The target is an ABM domain-containing protein from Alphaproteobacteria.

Target sequence: MTLILAGTIRIAPERLADLRPHLRAQVENTRAEPGCLDYALTEDPLDPGLIRVYEHFESEAALEHHRATPHMAAWRAACAELGVHGRDLQSFDISAYRKI

Starting antibody Fv, with heavy (HC) and light (LC) chains each numbered sequentially: VH: QVQLVQSGAELKKPGSSVKVSCKASGYFPTYFVINWVKQAPGQGLEWIGRIDSGLGSTHYNQDFKDKATLTVDKSTNTAYMELSSLRSEDTAVYYCARFLRQSLVDWGQGTLVTVSS VL: DIQMTQSPSTLSASVGDRVTITCKASENRNFHTSWYQQKPGKAPKLLIYGDSNLHTGVPSRFSGSGSGTDFTLTISSLQPDDFATYYCGQGTNDGFTFGQGTKVEVK

Folding the sequences together gives this model.
């Protein structure tokens, strides 16, 4: 079964420009992980400082690998430094999907 | 745009070993995953294994786990594949390729390894 | 392990033909399929990723479709540059698996 993690995180709007290089690096590095099916950190077009999170991993083991990467450690450090807060994520177990 | 440049062709005797390099150049992310692929003469593509630039984590095709050893030098952005105990069936072109979005997005030019007595 | 079965193994076609190559995964793990083109003496190059997304610089006559276990590469109007061998593949945490290839050759 695959896993989707979806939800939001927040940053003060005035710190958003400082976060953007870290958003890019985290997305680029995570999309190179073999167990990552898709990964996105997107700015909400109507709510400055709200970041929409979408993560799709092929298994729990893939998610555990992701959590142990150096780029994940760098991301956590950047989030702490820039005051990222309000993490509100849900995990969904996915048995199958189809194209519509 | 990432370019992968591999080391030159090798002519080897049975029982010896060979180390093929794959150097990344241009802009690329701090985390990258290099896959190695074998193509024997007239044959299709066969995946050998991969290595990441993070912790140097490796994963091998079971058919190659006693044949290939993958390493990476992050300071030079160079991945290496060593093939040991070479035999005639190891004669092939070997490619390195960068993994992204479940795909091999950038490929090296290939390295011909010829094993003959 | 996922196995990818590609058909046909060889396809004879003329310039202007619509060419269809299929690839079947041995099981549905919700993995995405990619497609590669290889010419003699050259490295493979990526055509399609994520089942249906055209890689940068690939002509729009190439398209990918499918999901689950059944995937298709289509060339809408074959050009002289398209005579080559094509491979499908799936890349996962367990590794990377290629189809056995389809050679598209001049009729």
């Amino acid at each position: 079964m695959t896993l989707i993690l979806a939800g939001t995180i927040r940053i003060a709007p005035e710190r958003l420009a400082d976060l953007r290089p870290h958003l890019r690096a985290q997305v680029e590095n995570t999309r190179a992980e073999p167990g990552c099916l898709d990964y996105a950190l997107t700015e909400d077009p109507l709510d400055p400082g709200l970041i929409r999170v979408y993560e799709h991993f092929e298994s729990e083991a893939a998610l555990e690998h992701h959590r142990a990467t150096p780029h994940m450690a760098a991301w956590r450090a950047a989030c702490a430094e820039l005051g990222v807060h309000g993490r509100d994520l849900q995990s969904f177990d996915i048995s199958a999907y189809r194209k519509i | 745009q990432v370019q992968l440049v591999q080391s030159g062709a090798e002519l080897k005797k049975p029982g010896s070993s060979v180390k093929v390099s794959c150097k990344a150049s241009g802009y690329f992310p701090t985390y990258f995953v290099i896959n190695w692929v074998k193509q024997a003469p007239g044959q299709g593509l066969e995946w050998i294994g991969r290595i990441d630039s993070g912790l140097g984590s490796t994963h091998y095709n079971q058919d190659f786990k006693d044949k290939a050893t993958l390493t990476v030098d992050k300071s030079t952005n160079t991945a290496y594949m060593e093939l040991s105990s070479l035999r005639s069936e190891d004669t092939a072109v070997y490619y390195c390729a960068r993994f992204l979005r479940q795909s091999l997005v950038d490929w090296g030019q290939g390295t011909l390894v010829t094993v003959s007595s | 392990d996922i196995q990818m079965t590609q058909s046909p193994s060889t396809l004879s076609a003329s310039v202007g033909d619509r060419v269809t190559i299929t690839c079947k995964a041995s099981e549905n793990r919700n993995f995405h399929t990619s497609w590669y083109q290889q010419k003699p003496g050259k490295a493979p190059k990526l055509l399609i990723y994520g089942d249906s997304n055209l890689h940068t610089g690939v002509p729009s006559r190439f398209s990918g479709s499918g999901s689950g276990t059944d995937f298709t590469l289509t060339i809408s109007s074959l050009q002289p540059d398209d005579f080559a061998t094509y491979y499908c593949g799936q890349g996962t945490n367990d590794g990377f698996t290629f189809g056995q290839g389809t050679k598209v050759e001049v009729k």

All structures and binding changes here come from a prediction model, and none are measured in the lab.

The first candidate, HC Y31F, leaves predicted binding essentially unchanged. In CDR-H1, phenylalanine lies against target N29, A32, E33 and H71 just as tyrosine does, and the backbone hydrogen bond to N29 survives. The hydroxyl appears dispensable. The starting design remains the template.

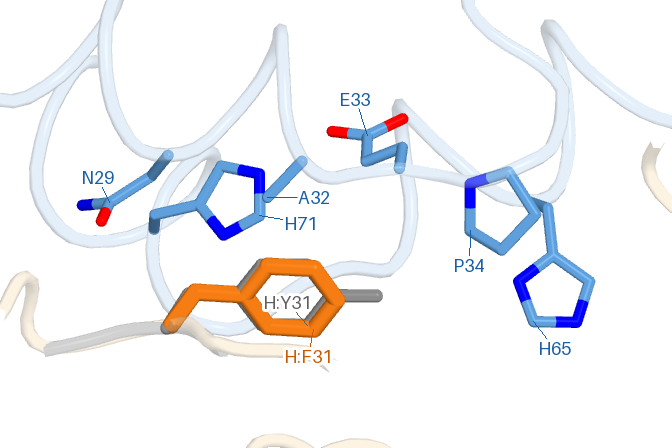
HC Y31F near target N29, A32, E33 and H71, with the old side chain gray, the new one orange and target residues blue. Only one of the repeated predictions is pictured each time, with dashes for its possible hydrogen bonds; some don't hold up in repeat predictions, and the text doesn't count them.

HC L55P is expected to neither help nor hurt. The CDR-H2 leucine rests on target P70, while proline makes no lasting contact, so this hydrophobic touch seems to contribute little.

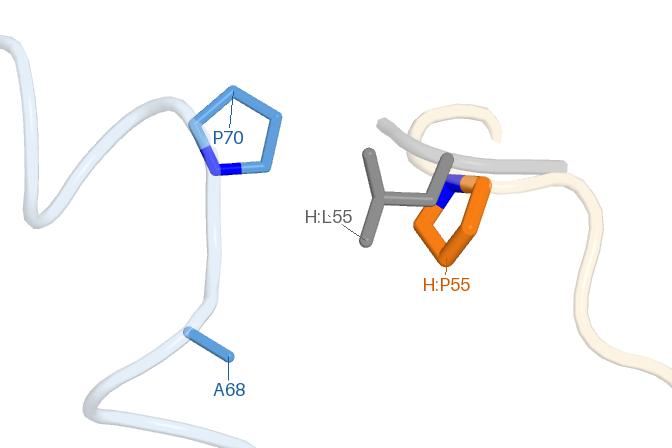
HC L55P with target A68 and P70.

With LC R29K, the modelled interface holds steady. The CDR-L1 arginine only grazes target T2, and lysine keeps the positive charge without any persistent contact.

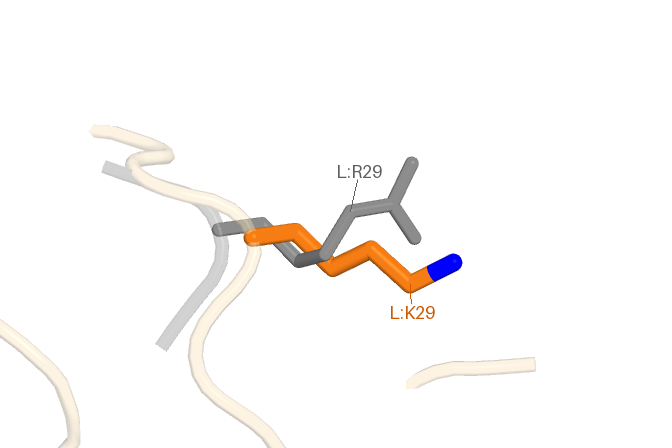
LC R29K, with no target residue close enough to be drawn.

HC Y31S + D52V + F99L + R101G is far less likely to bind, by the model, which cannot place it reliably. The mutations remove the HC Y31 ring, the HC F99 ring that covers target A32, E33 and P34, and a faint contact between HC D52 and target H65. Glycine may also loosen CDR-H3 where HC R101 forms a backbone hydrogen bond with target R31. No single mutation can be blamed.

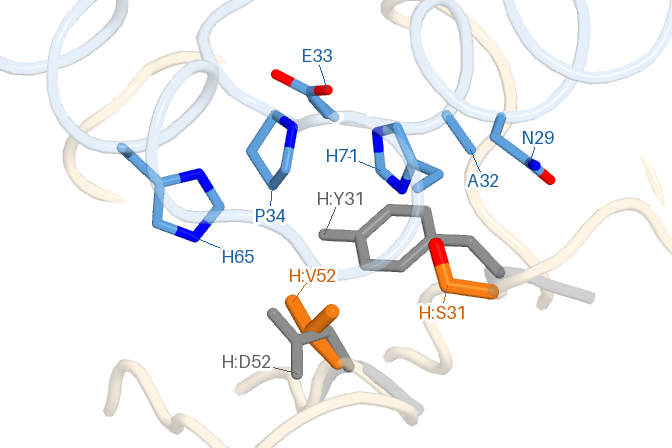
HC Y31S and HC D52V overlaid on the template's pose, near target N29, A32, E33, P34, H65 and H71.

LC T92S is expected to help. This CDR-L3 position only brushes target P34 and E58, both before and after losing its methyl group, so the contacts do not explain the gain. The candidate becomes the template.

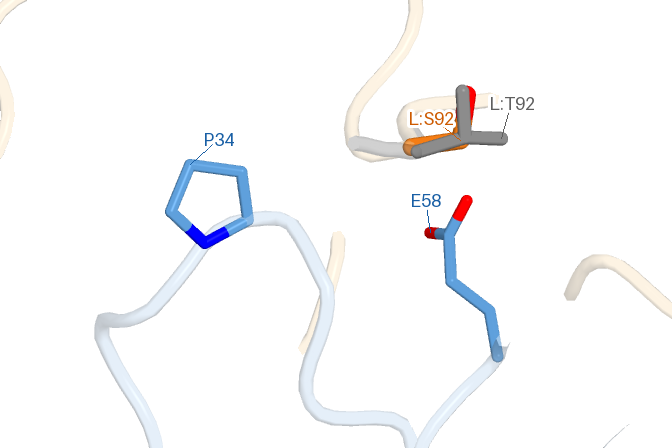
LC T92S with target P34 and E58.

With HC D52W, the modelled interface deteriorates sharply. Aspartate in this CDR-H2 position hardly reaches target H65, whereas tryptophan leans on T69 and P70. CDR-H1 rearranges too: HC Y31 gives up its packing with target N29 and A32 for P70, and HC T30 trades its side-chain hydrogen bond to N29 for a backbone one. The bulky indole probably gains its contacts at the neighbouring loop's expense.

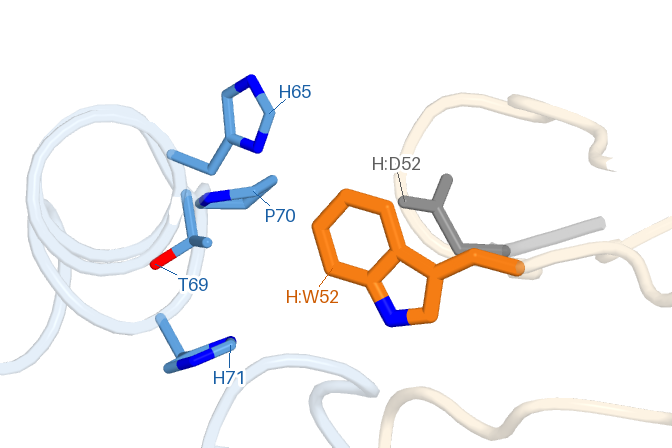
HC D52W with target H65, T69, P70 and H71.

LC S92R makes no real difference to predicted binding. Arginine reaches much farther than serine, forming a salt bridge with target E58, a hydrogen bond to Y97 and a contact with L37. Meanwhile, HC L100 and HC R101 lose their hold on target R31, including the backbone hydrogen bond. The gains and losses may cancel, and the template keeps serine.

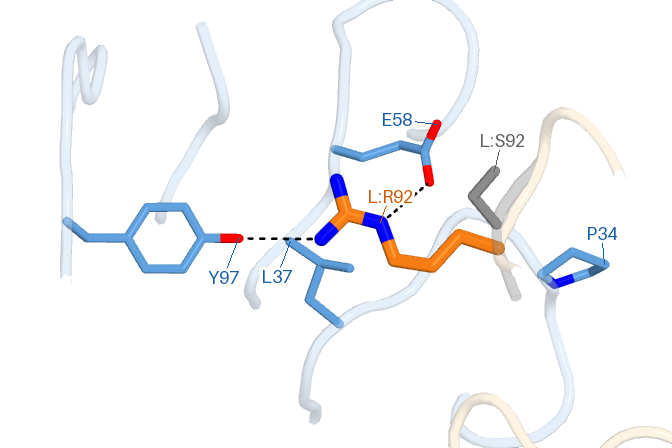
LC S92R with target P34, L37, E58 and Y97.

HC Y27F + Y31Q + R50K + LC S92T is expected to hurt badly, and the model finds no dependable binding mode. The candidate drops the HC Y27 hydroxyl that can bond to target E28, replaces the HC Y31 ring with a flexible amide, shortens HC R50 beside target P34 and undoes the earlier serine gain. Losing the ring is a plausible cause, but it is not tested separately.

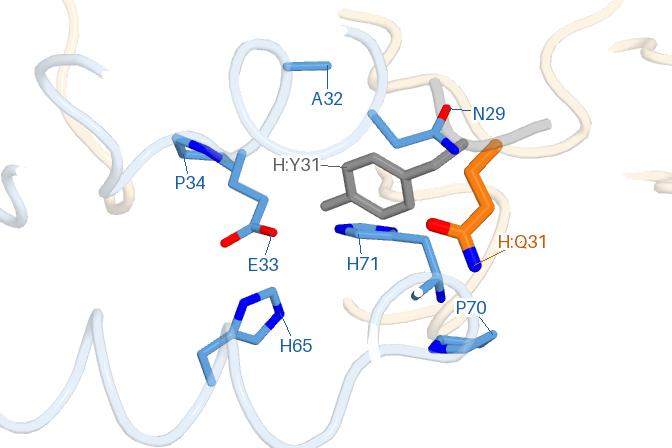
HC Y31Q overlaid on the template's pose, near target N29, A32, E33, P34, P70 and H71.

HC Y31G + V33M + L55V + F99Y is also much less likely to bind, by the model, and its position on the target is uncertain. HC L55 has no stable contact in this template, but HC V33 and HC F99 both touch target P34, and larger side chains could crowd it. Glycine strips away the HC Y31 ring. That loss is shared by all the candidates so far that the model cannot place, which suggests the ring matters, although other mutations accompany it each time.

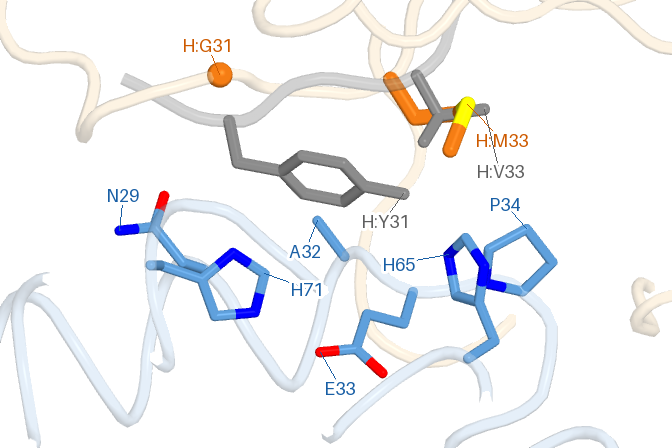
HC Y31G and HC V33M near target N29, A32, E33, P34, H65 and H71.

With HC F99L alone, the modelled interface improves. Leucine keeps the CDR-H3 contact with target P34. Nearby, HC Q102 gains hydrogen bonds to the P34 backbone and to E58 and settles against C36, while HC L100 lets go of target A32. The smaller side chain may let CDR-H3 sit better against this target loop. The mutation joins the template, even though it was part of an unfavorable combination earlier.

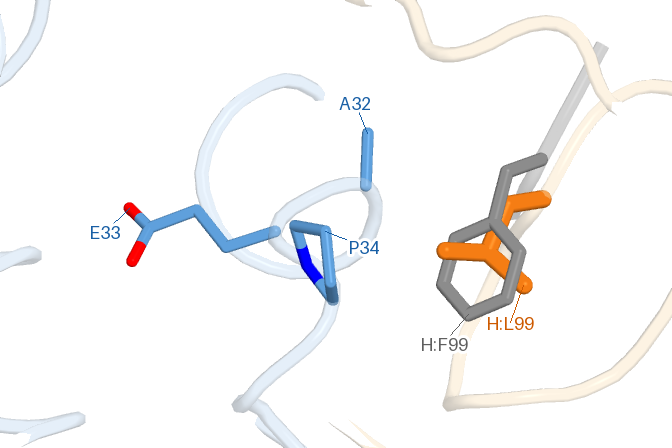
HC F99L with target A32, E33 and P34.

HC D52E leaves the candidate about as likely to bind as the template, by the model. Aspartate has no regular partner here, and the extra methylene lets glutamate reach target P34. It seems to fit more easily than tryptophan, but the contact brings no clear benefit and the mutation is not kept.

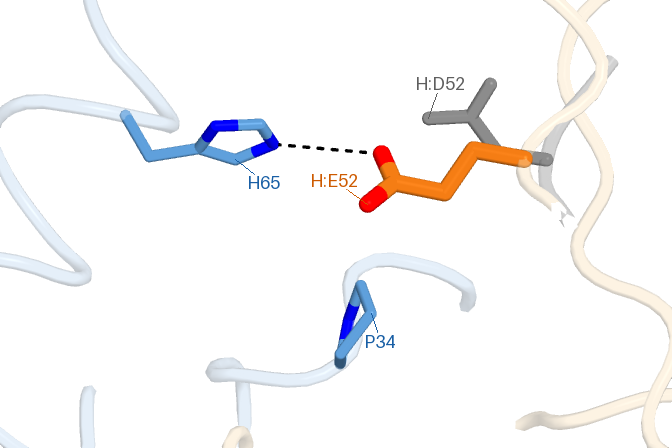
HC D52E with target P34 and H65.

The modelled interface is indifferent to HC T30S. Both CDR-H1 side chains offer a hydroxyl and hydrogen-bond to target N29, so the threonine methyl appears unnecessary.

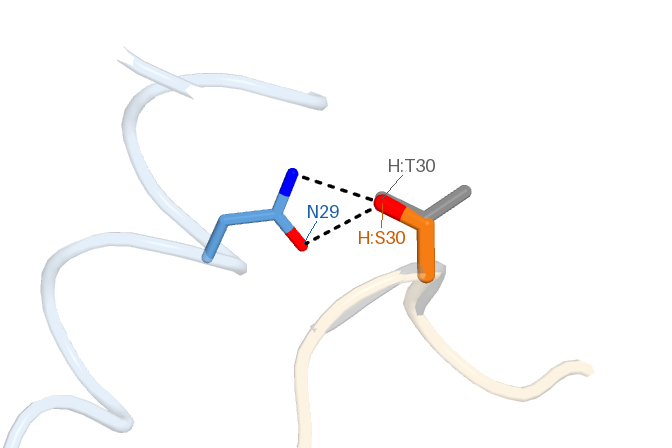
HC T30S with target N29.

HC Y27N + T30A + V33P + LC H32W is expected to hurt. HC N27 loses the tyrosine's hydrogen bond and packing with target E28, HC A30 can bond to target N29 only through its backbone, and HC P33 touches target A32 instead of P34. In CDR-L1, tryptophan keeps the histidine's contacts with target L37 and Y97 and adds a hydrogen bond to the L37 backbone, but LC S67 loses its bond to the Y97 backbone. A weaker CDR-H1 grip on the target helix may outweigh the new bond, though the effects cannot be separated.

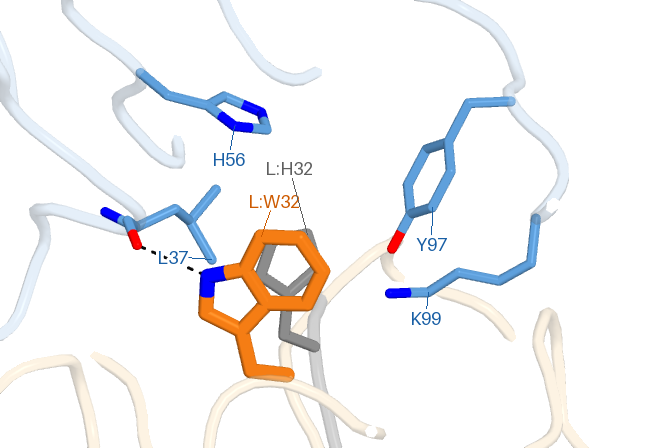
LC H32W with target L37, H56, Y97 and K99.

HC V33T + D52E + L100I + LC F31H is more likely to bind, by the model. Threonine is about the size of valine, and its hydroxyl exchanges the contact with target P34 for a hydrogen bond to the A32 backbone. HC E52 lies against target P34 and now hydrogen-bonds to H65, while HC L55 meets H65 and P70. HC I100 has only a glancing contact with target R31, less than leucine had, and LC H31 stays against target E58 but leaves T2. The new polar bonds may account for the gain, but HC D52E was neutral alone, and the credit belongs to the set. All four mutations enter the template.

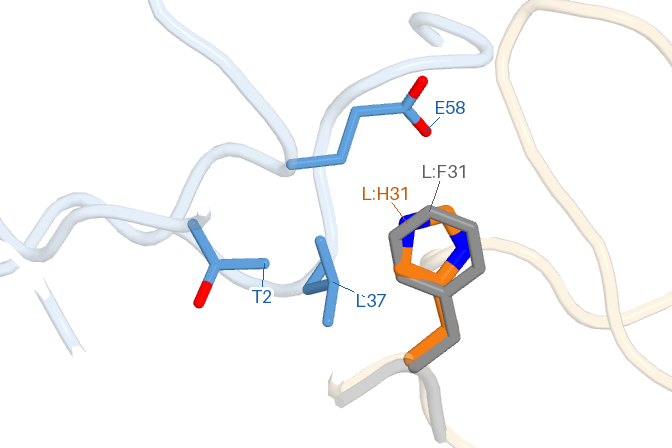
LC F31H with target T2, L37 and E58.

HC Y27F is expected to have little effect. Without the hydroxyl, the hydrogen bond to target E28 disappears and the ring only skims that residue. The interaction seems optional in this template, which keeps its tyrosine.

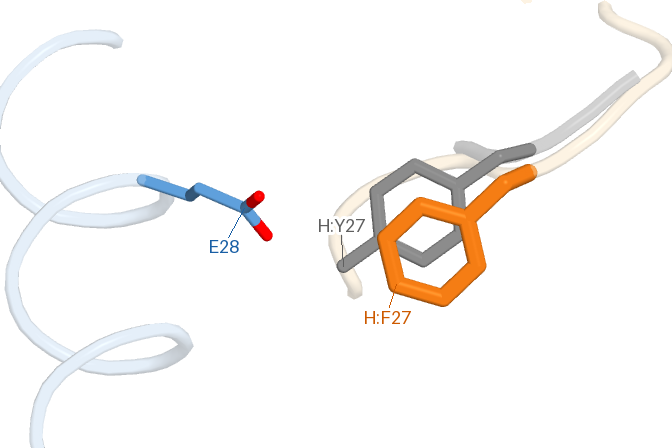
HC Y27F with target E28.

With HC L55F, the modelled interface stays level. Leucine touches target H65 and P70, and phenylalanine retains only P70. Together with the proline result, this suggests a tolerant position. The mutation is not adopted.

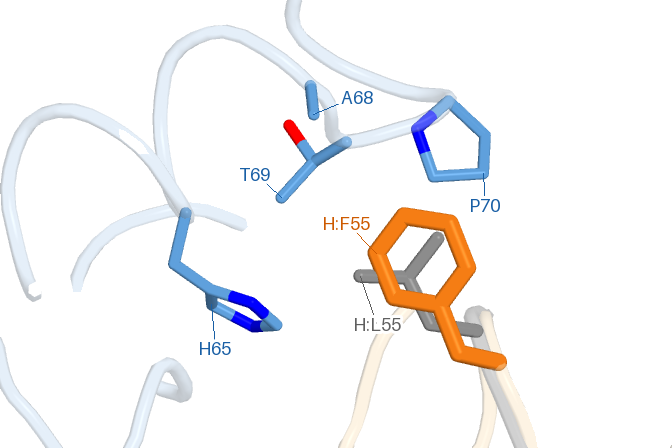
HC L55F with target H65, A68, T69 and P70.

The best design carries HC V33T + D52E + F99L + L100I + LC F31H + T92S. It is predicted to bind far better than the starting antibody, and the model is confident of its interface.

Final sequence: VH: QVQLVQSGAELKKPGSSVKVSCKASGYFPTYFTINWVKQAPGQGLEWIGRIESGLGSTHYNQDFKDKATLTVDKSTNTAYMELSSLRSEDTAVYYCARLIRQSLVDWGQGTLVTVSS VL: DIQMTQSPSTLSASVGDRVTITCKASENRNHHTSWYQQKPGKAPKLLIYGDSNLHTGVPSRFSGSGSGTDFTLTISSLQPDDFATYYCGQGSNDGFTFGQGTKVEVK

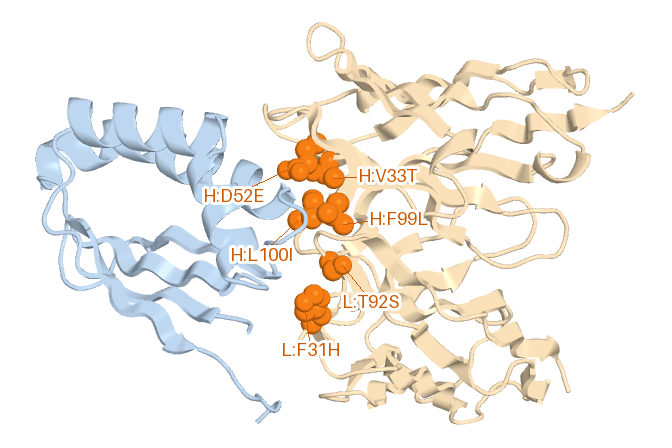
The final complex, with the target pale blue, the binder pale orange and side chains that differ from the start as orange spheres.

The predictions favor a binder that grips the target helix from E28 to A32 with CDR-H1. That means an aromatic ring at HC 31, either tyrosine or phenylalanine, against target N29 and H71, and a small hydroxyl side chain at HC 30 to bond with N29. Around target P34, they favor leucine over phenylalanine at HC 99 and serine over threonine at LC 92. HC T33 and HC E52 supply hydrogen bonds to the target A32 backbone and H65, although their support comes only as a set with HC I100 and LC H31.

The rest of the modelled interface relies on residues that stay as they began. HC R101 pairs its backbone with target R31 and forms a salt bridge with D38, and HC Q102 bonds to the target P34 backbone and E58. LC N93 also engages target E58, while LC N30 and LC D51 hold the S95 to Y97 stretch. HC 55 and LC 29 tolerate the replacements tried, and the HC Y27 hydroxyl is expendable.

The predictions argue against tryptophan at HC 52, and against combinations that remove the HC 31 ring or strip several CDR-H1 contacts at once. On this target, a large side chain that adds contacts of its own is not expected to help when neighbouring loops lose theirs.